# Reading the interface between a minibinder and NusB

The target is antitermination protein NusB from Paenibacillus, possibly a single domain of it: MFEFEAKLVRPDASGSWTYLNVPFDAEQIFETKSRIQVKGSVNGIPYRGTLMPHGNGKHFMVVKKELRDLAKAQPGDIVHVTMEQDHQLREVEAPKDFLDALSSHEQAEAYYNGLAYSYQKEYVSWIEAAKRPETRASRIEKSVSKLGEGLRLK

The starting design is a helical minibinder of 74 residues: NSLEELDREFDEIWRDYREEFSEEFEEMGLTEEEIERMVERMRREYRRNGGRISIFELFLYYLARLAREKRRRQ

Predicted complex (target, then binder):
């Protein structure tokens, strides 16, 4: 578990992401030159994220808007960070209404559970993007039908 | 070979960036050609400096230039 303060920085380029630099040599500590999955807190708000390599032994982490809003932090602020390596496999948190619909269709449920994270996330993200209950219900129905055919959303 | 090692290091890190920032590139309206041209400039500069300059700093620099160039075309 690492604990430090870091300044939130927003690049001048379009893209609107905000990041922080970690003050330790993550490449040496975690023994890898590539991305590192991490978890912890920012101003007491829990997060899961990714340390990205600079290319010189240093790493940075993008701090997404949702986390910044909950942490009440803006670019330029100094935030309190806790961080440790996240060894847990990434799992998609599917909504209960979608899971309930899947439970009624054994073939669709089996296919969905066998999909890799990114393909599961496509279905869940599409369902979650619906603002109206009727649209959400329709997307759930279509998703279960497609999964029953062994298809990805694409 | 020092140059081959630098290319491998750059390519491994760029793969991480391409995967992590792909949605941001789409939001910025960047084409594959524009991204590849930027990457060529970044790779050349990384080689010239012997890998001492941060790939992330190169990325921010050339991305900012690309964003300005797209605005001037409008």
């Amino acid at each position: 578990m690492f604990e430090f303060e870091a300044k939130l920085v927003r690049p001048d380029a379009s893209g609107s992401w905000t990041y922080l630099n970690v003050p330790f040599d993550a490449e040496q500590i975690f023994e890898t030159k590539s991305r590192i999955q991490v978890k912890g807190s920012v101003n007491g708000i829990p997060y899961r994220g990714t340390l990205m390599p600079h290319g010189n032994g240093k790493h940075f982490m993008v701090v997404k808007k949702e986390l910044r809003d909950l942490a009440k932090a803006q670019p330029g602020d100094i935030v309190h960070v806790t961080m440790e390596q996240d060894h847990q496999l990434r799992e998609v948190e599917a909504p209960k209404d979608f899971l309930d619909a899947l439970s009624s269709h054994e073939q669709a449920e089996a296919y969905y559970n066998g999909l890799a994270y990114s393909y599961q996330k496509e279905y869940v993200s599409w369902i979650e993007a619906a603002k109206r209950p009727e649209t959400r219900a329709s997307r759930i129905e279509k998703s279960v039908s497609k999964l029953g055919e062994g298809l990805r959303l694409k | 070979n020092s140059l081959e090692e630098l290319d491998r290091e750059f390519d491994e890190i760029w793969r991480d960036y391409r995967e992590e920032f792909s949605e941001e590139f789409e939001e910025m309206g960047l084409t594959e050609e524009e991204i590849e041209r930027m990457v060529e400039r970044m790779r050349r500069e990384y080689r010239r400096n012997g890998g001492r300059i941060s790939i992330f700093e190169l990325f921010l620099y050339y991305l900012a230039r690309l964003a300005r160039e797209k605005r001037r075309r409008q």

The site spans target strands carrying T50, M52, F60 and V62, and loops carrying W17, R35 and H54. The binder presents helix 1, helix 3 and the loop leading into helix 3. All structures here are models, and whether a mutation helps, harms or leaves binding alone comes from computation, not experiment. Each trial is compared with the parent sequence, the best design up to that point.

## Around target P53 and H54

Binder Y17, in helix 1, rests against target M52, P53 and F60 and hydrogen bonds to the P53 backbone. Can the leucine of Y17L do that job? The variant is expected to be a far weaker binder. No reliable pose emerges, so the reason is a guess: leucine offers neither the broad ring nor the hydroxyl.

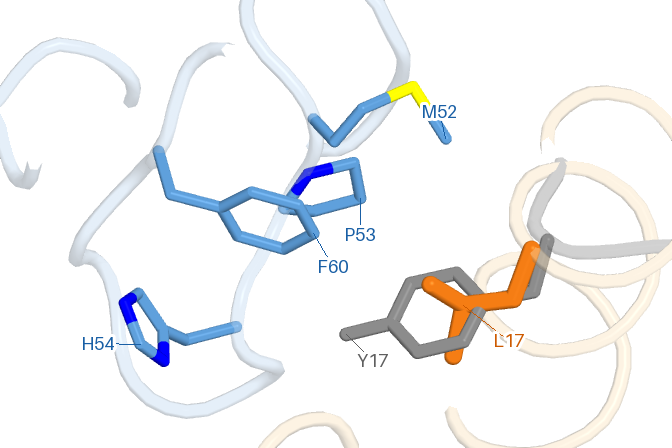
Y17L, laid onto the earlier pose, near target M52, P53, H54 and F60, with the old side chain gray, the new one orange and target residues blue. These views use one predicted model apiece and draw its polar contacts as dashes; a bond that most other predictions lack is treated as absent in the text.

What about Y17F, which keeps the ring that meets target M52 and F60? This too is expected to be a weaker binder. Phenylalanine still touches both, but the contact and hydrogen bond with P53 disappear and the pose shifts. The hydroxyl probably fixes the ring in place.

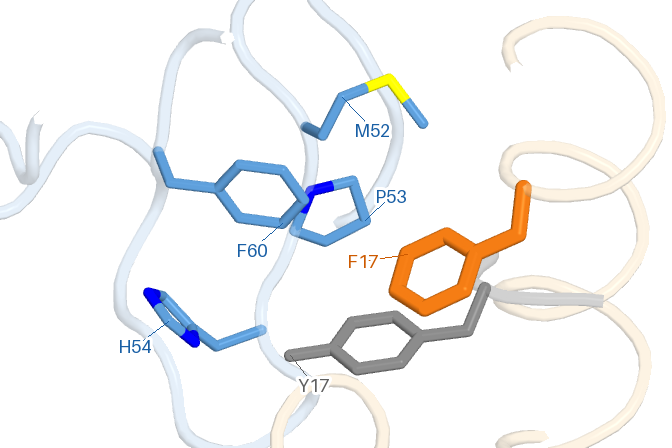
Y17F beside target M52, P53, H54 and F60.

Binder S54, in the loop before helix 3, hydrogen bonds to target H54, including its backbone. What does the bulkier S54Y do? Predicted binding is about the same, and the mutation is not kept. Tyrosine lies against target H54 and K58, while binder I13 and I55 leave target G55. New packing may offset what is lost.

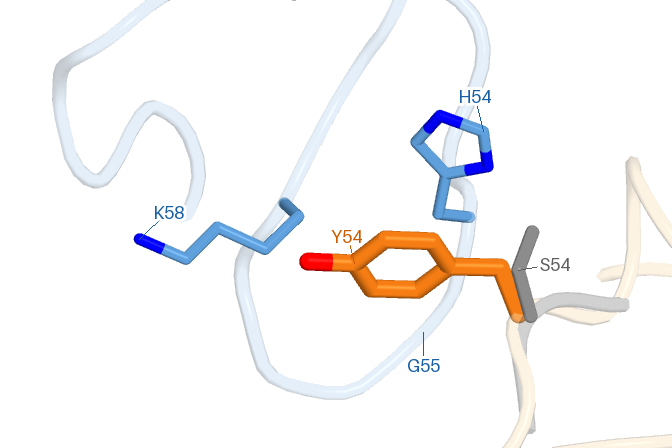
S54Y near target H54, G55 and K58, with the old binder laid onto the new pose.

## Facing target R35

Binder D16, in helix 1, touches target S34 and R35, forming a salt bridge with R35 and a hydrogen bond to its backbone. How does the nonpolar D16V fare? It is expected to bind about as well, and the parent sequence stands. Valine contacts target S34, R35 and M52, so nonpolar packing seems able to replace the polar bonds.

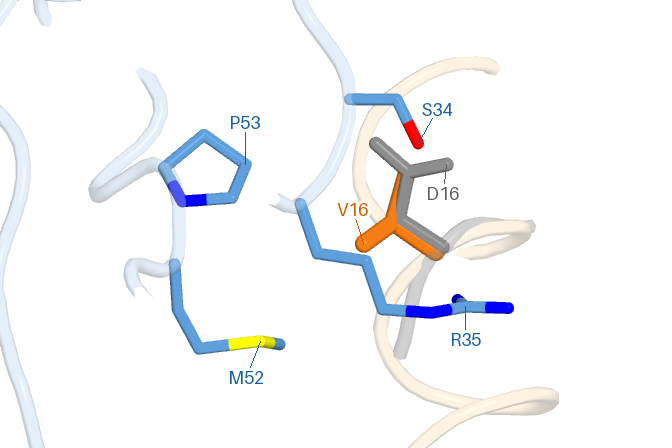
D16V near target S34, R35, M52 and P53, with the old binder laid onto the new pose.

What if D16K places a positive charge at that same contact with target R35? A weaker binder is expected. Lysine touches only target P53. It is probably repelled by the arginine, giving up aspartate's bonds without gaining valine's packing.

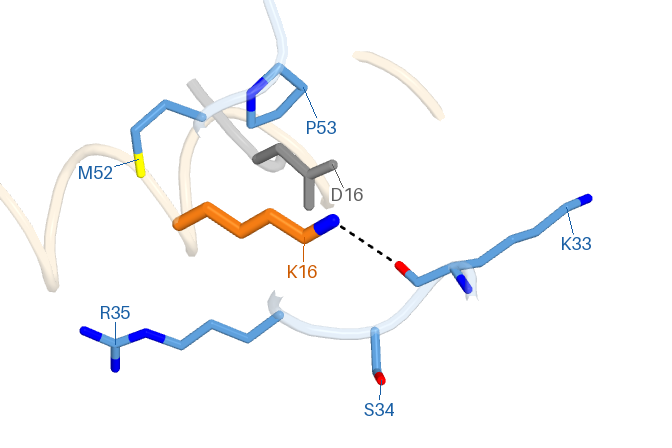
D16K among target K33, S34, R35, M52 and P53.

## Helix 2 and the turn into helix 3

Binder N49, in helix 2, has no steady contact with the target. Does N49T make a difference? It is expected to give a stronger binder, and it becomes the parent sequence. Threonine also stays off the target. Elsewhere, binder S54 gains contact with target N56 and loses a hydrogen bond to H54, binder E20 loses its salt bridge to target R35, and binder I13 leaves target G55. These contacts do not explain the gain, which may come from the binder's own shape.

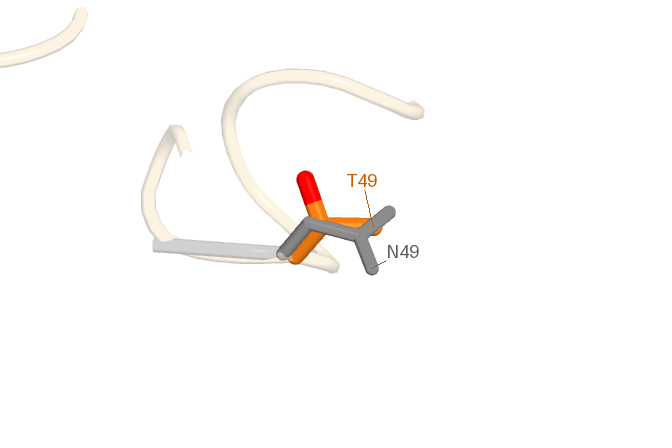
N49T, with the old binder laid onto the new pose and no target residue close enough to draw.

Binder I55, at the start of helix 3, makes a backbone-to-backbone hydrogen bond with target H54. What happens with I55Y? The model expects a weaker binder. The backbone bond survives, but binder S54 parts from target H54 and N56, and binder I13 from target P53. The larger ring may disturb how the neighboring residues sit.

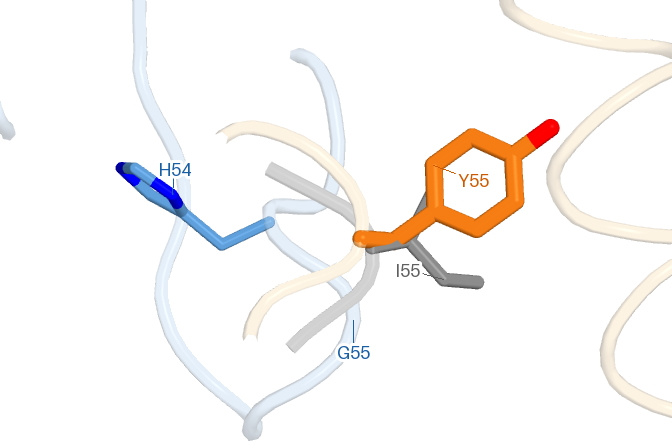
I55Y beside target H54 and G55.

## Along target P53, W17 and F60

Binder I13, in helix 1, leans on target P53. Can I13E put a glutamate there? The result is expected to be a much weaker binder. Glutamate only grazes the proline, and binder D16 loses its hydrogen bond to the target R35 backbone. A charged side chain is probably a poor partner for proline's nonpolar ring.

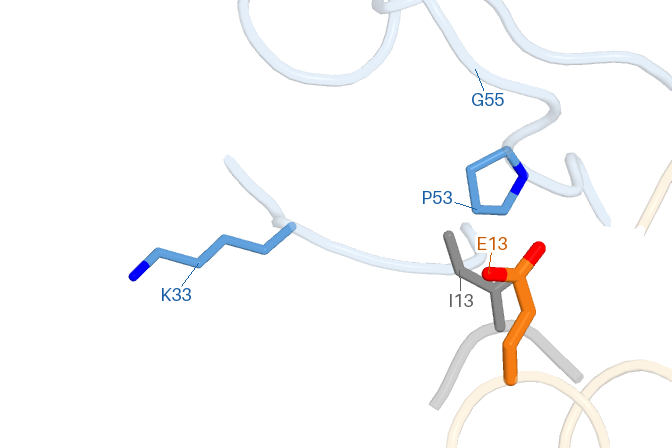
I13E near target K33, P53 and G55.

Binder F59, in helix 3, lies against target W17. How does the polar F59N compare? Binding is predicted to be far weaker. Asparagine hardly reaches the tryptophan, and binder E24 loses touch with it too, although binder E20 regains its salt bridge to target R35. The broad indole ring likely needs a large nonpolar partner.

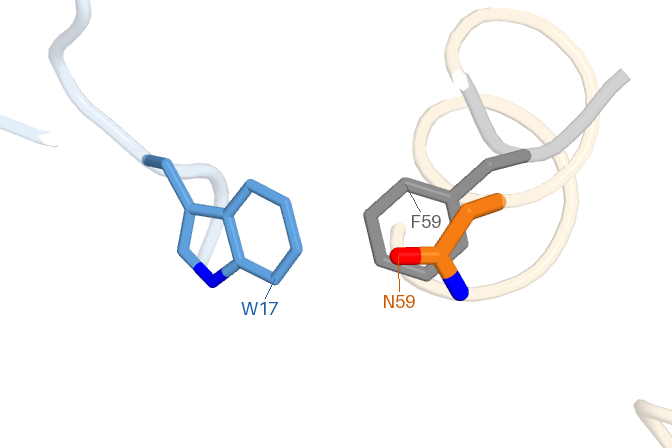
F59N beside target W17.

In the parent sequence carrying N49T, binder Y17 still meets target M52, P53 and F60 and bonds to the P53 backbone. What does Y17F do in this setting? Here it is expected to be a far weaker binder. The ring again keeps M52 and F60 but loses P53, and a new hydrogen bond from binder E20 to target T50 does not compensate. The repeat strengthens the case for the hydroxyl.

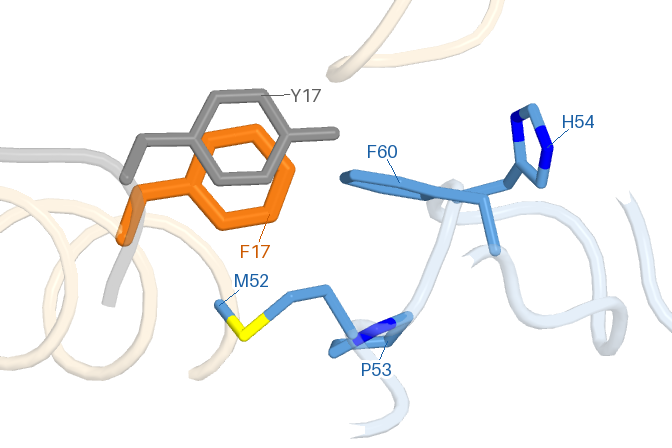
Y17F in the N49T design, beside target M52, P53, H54 and F60.

Binder F21, in helix 1, contacts target W17, F60 and V62. What follows when F21L replaces its ring? The variant is expected to be a far stronger binder and becomes the parent sequence, retaining N49T. Leucine only brushes target M52, F60 and V62. Binder E19, however, now touches target A116 and makes a backbone hydrogen bond to target S118, while binder R18 approaches the like-charged target R152. The smaller side chain may let helix 1 settle against more of the target, so the benefit looks indirect.

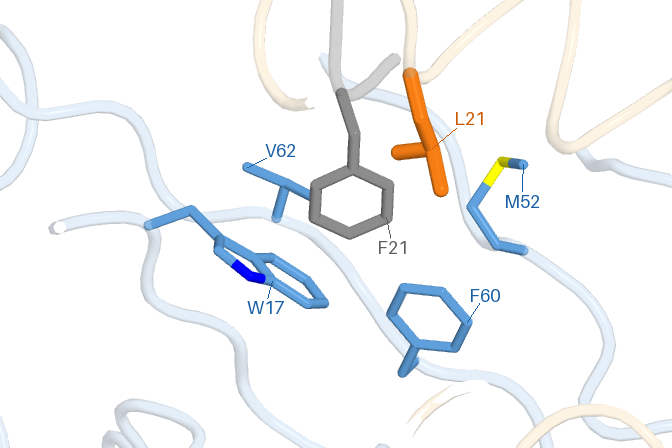
F21L among target W17, M52, F60 and V62.

## Target K64 and the nonpolar contacts

Binder E23, in helix 1, forms a salt bridge with target K64. What does removing the charge with E23L do? Expected binding is essentially unchanged, so the parent sequence stays. Leucine contacts target S125, E128 and A129 and makes a backbone hydrogen bond to S125. These contacts may balance the lost charge pair.

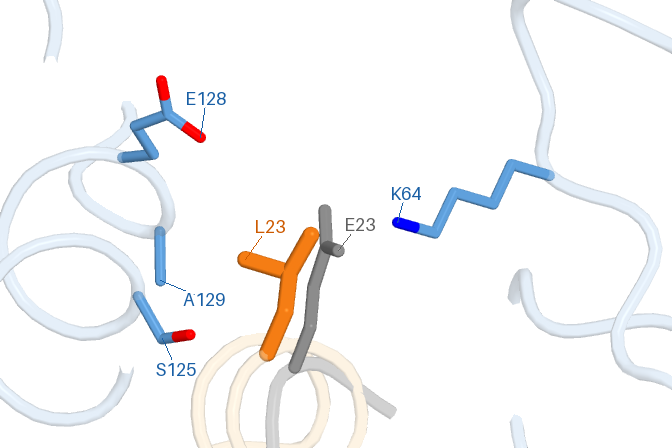
E23L near target K64, S125, E128 and A129.

Binder F59 still covers target W17. Would the small, nonpolar alanine of F59A suffice? A weaker binder is predicted. Alanine scarcely meets the tryptophan, though binder L21 now touches it. Together with the asparagine result, this suggests that size matters here and that being nonpolar is not enough.

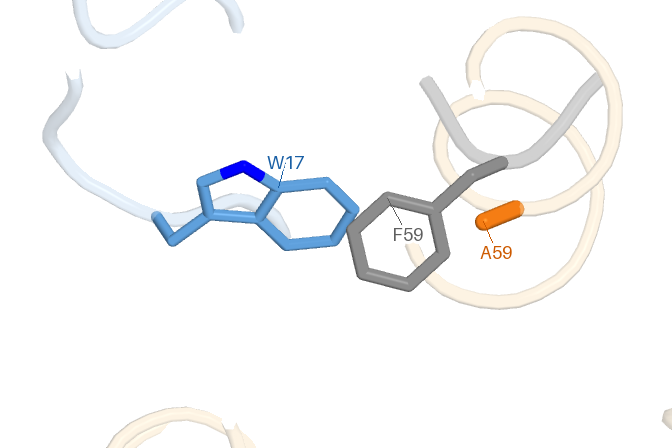
F59A beside target W17.

Binder I13 remains against target P53. How does the longer, flexible I13M compare? It is expected to be a weaker binder. Methionine reaches target P53, H54 and G55, but binder Y17 loses its packing against P53, and binder D16 loses its hydrogen bond to the target R35 backbone. Glutamate cost that bond too, so isoleucine's compact, branched shape may help seat this part of the helix.

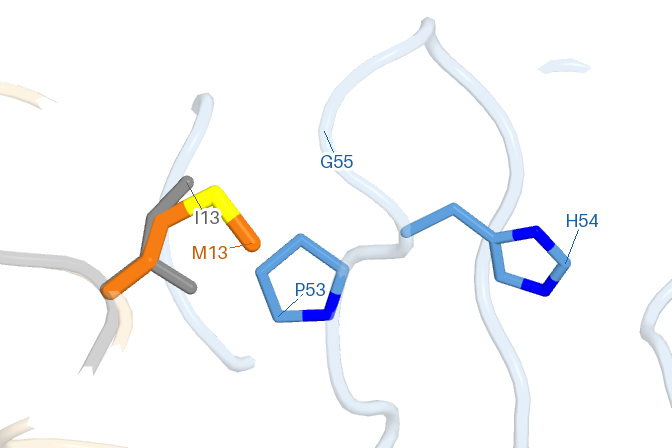
I13M near target P53, H54 and G55, with the old binder laid onto the new pose.

Binder L60, in helix 3, touches target P11 and W17. Does moving the branch point with L60I matter? The two are expected to bind similarly, and leucine stays. Isoleucine gives up P11 but holds W17, which may be the more important partner.

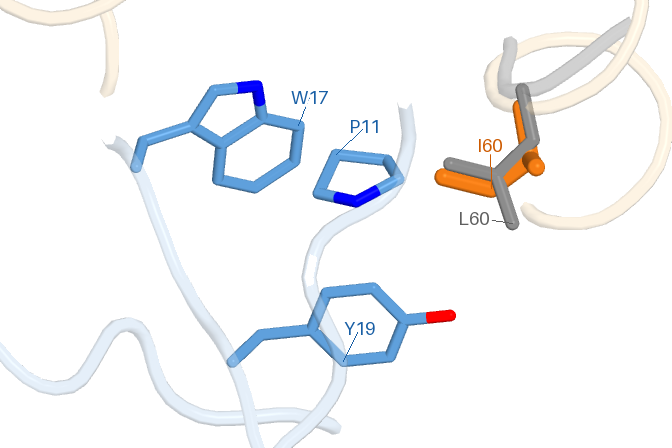
L60I near target P11, W17 and Y19.

## The acidic side of helix 1

Binder E26 touches target K154 and sits near the like-charged target E122. What does a tryptophan bring in E26W? Predicted binding holds about level, and the mutation is not adopted. The ring keeps the K154 contact and removes the like-charge pairing, while binder S54 leaves target N56. This position seems tolerant of quite different chemistry.

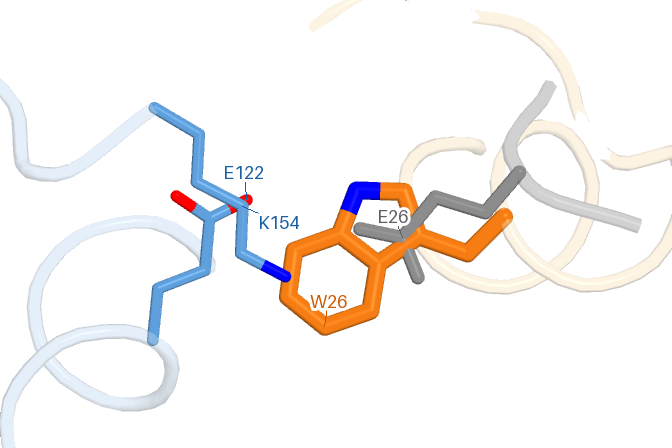
E26W near target E122 and K154.

Binder E19 forms a salt bridge with target R35, contacts target A116 and Y119, and makes a backbone hydrogen bond to target S118. What comes of reversing its charge with E19K? The design is expected to be a weaker binder. Lysine sits near the positive R35 and keeps none of those interactions. The salt bridge from binder E20 to target R90 also goes, as does the hydrogen bond from binder S22 to target E122. Repulsion probably loosens this stretch of helix.

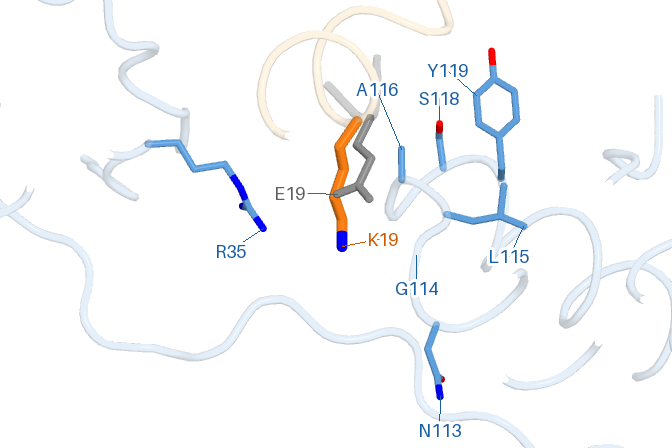
E19K near target R35, A116, S118 and Y119.

Binder E20 lies against target R35, T50 and M52, with salt bridges to target R35 and R90. Can E20Q, similar in shape but neutral, stand in? The prediction is a weaker binder. Glutamine keeps T50 and M52 but loses both arginines, and binder D16 and E19 also lose packing against R35. The charge likely helps hold that arginine against the helix.

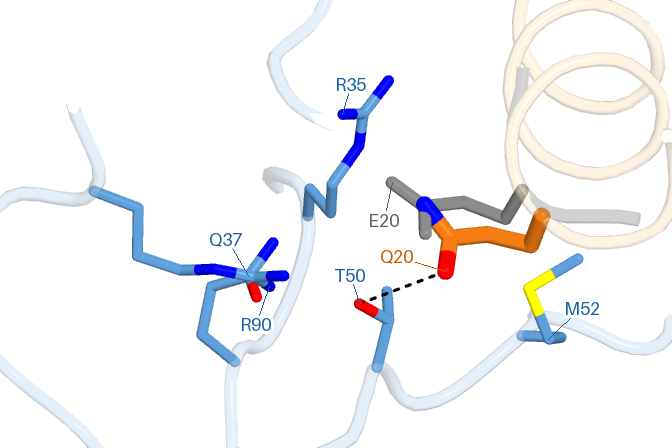
E20Q among target R35, Q37, T50, M52 and R90.

## What the target asks of a binder

The best design carries F21L and N49T. It has a confidently modelled interface and is expected to be a far stronger binder than the starting design: NSLEELDREFDEIWRDYREELSEEFEEMGLTEEEIERMVERMRREYRRTGGRISIFELFLYYLARLAREKRRRQ

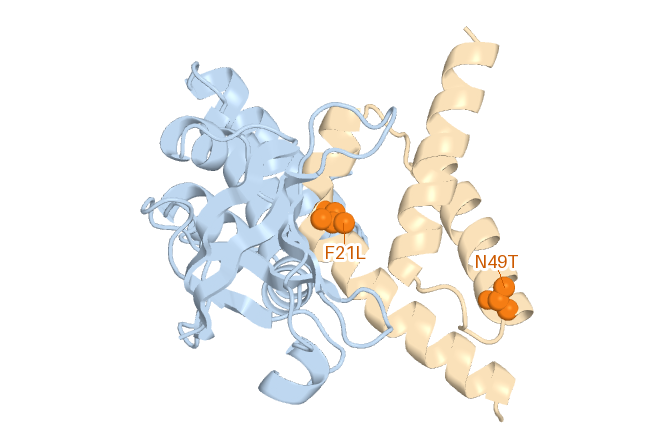
The final complex, with the target pale blue, the binder pale orange and the side chains that differ from the start shown as orange spheres.

The predictions favor tyrosine at binder position 17, with its ring against target M52 and F60 and a hydrogen bond to the target P53 backbone. They also favor isoleucine at binder 13 against target P53, and a large nonpolar side chain such as phenylalanine at binder 59 over target W17. Binder I55 and F56 bond to the backbone of target H54, and isoleucine is preferred to tyrosine at 55. Binder F56 also contacts target Y19 and F60, but was never varied.

Glutamates at binder 19 and 20 suit target R35, with the latter also reaching target R90. Binder 16 accepts aspartate or valine. Leucine is favored over phenylalanine at binder 21, and threonine over asparagine at binder 49, both apparently through indirect effects. Binder positions 23, 26, 54 and 60 tolerate the substitutions tried.

The predictions argue against positive charge at binder 16 or 19, a neutral amide at 20, glutamate or methionine at 13, a small side chain at 59, and loss of the hydroxyl at 17.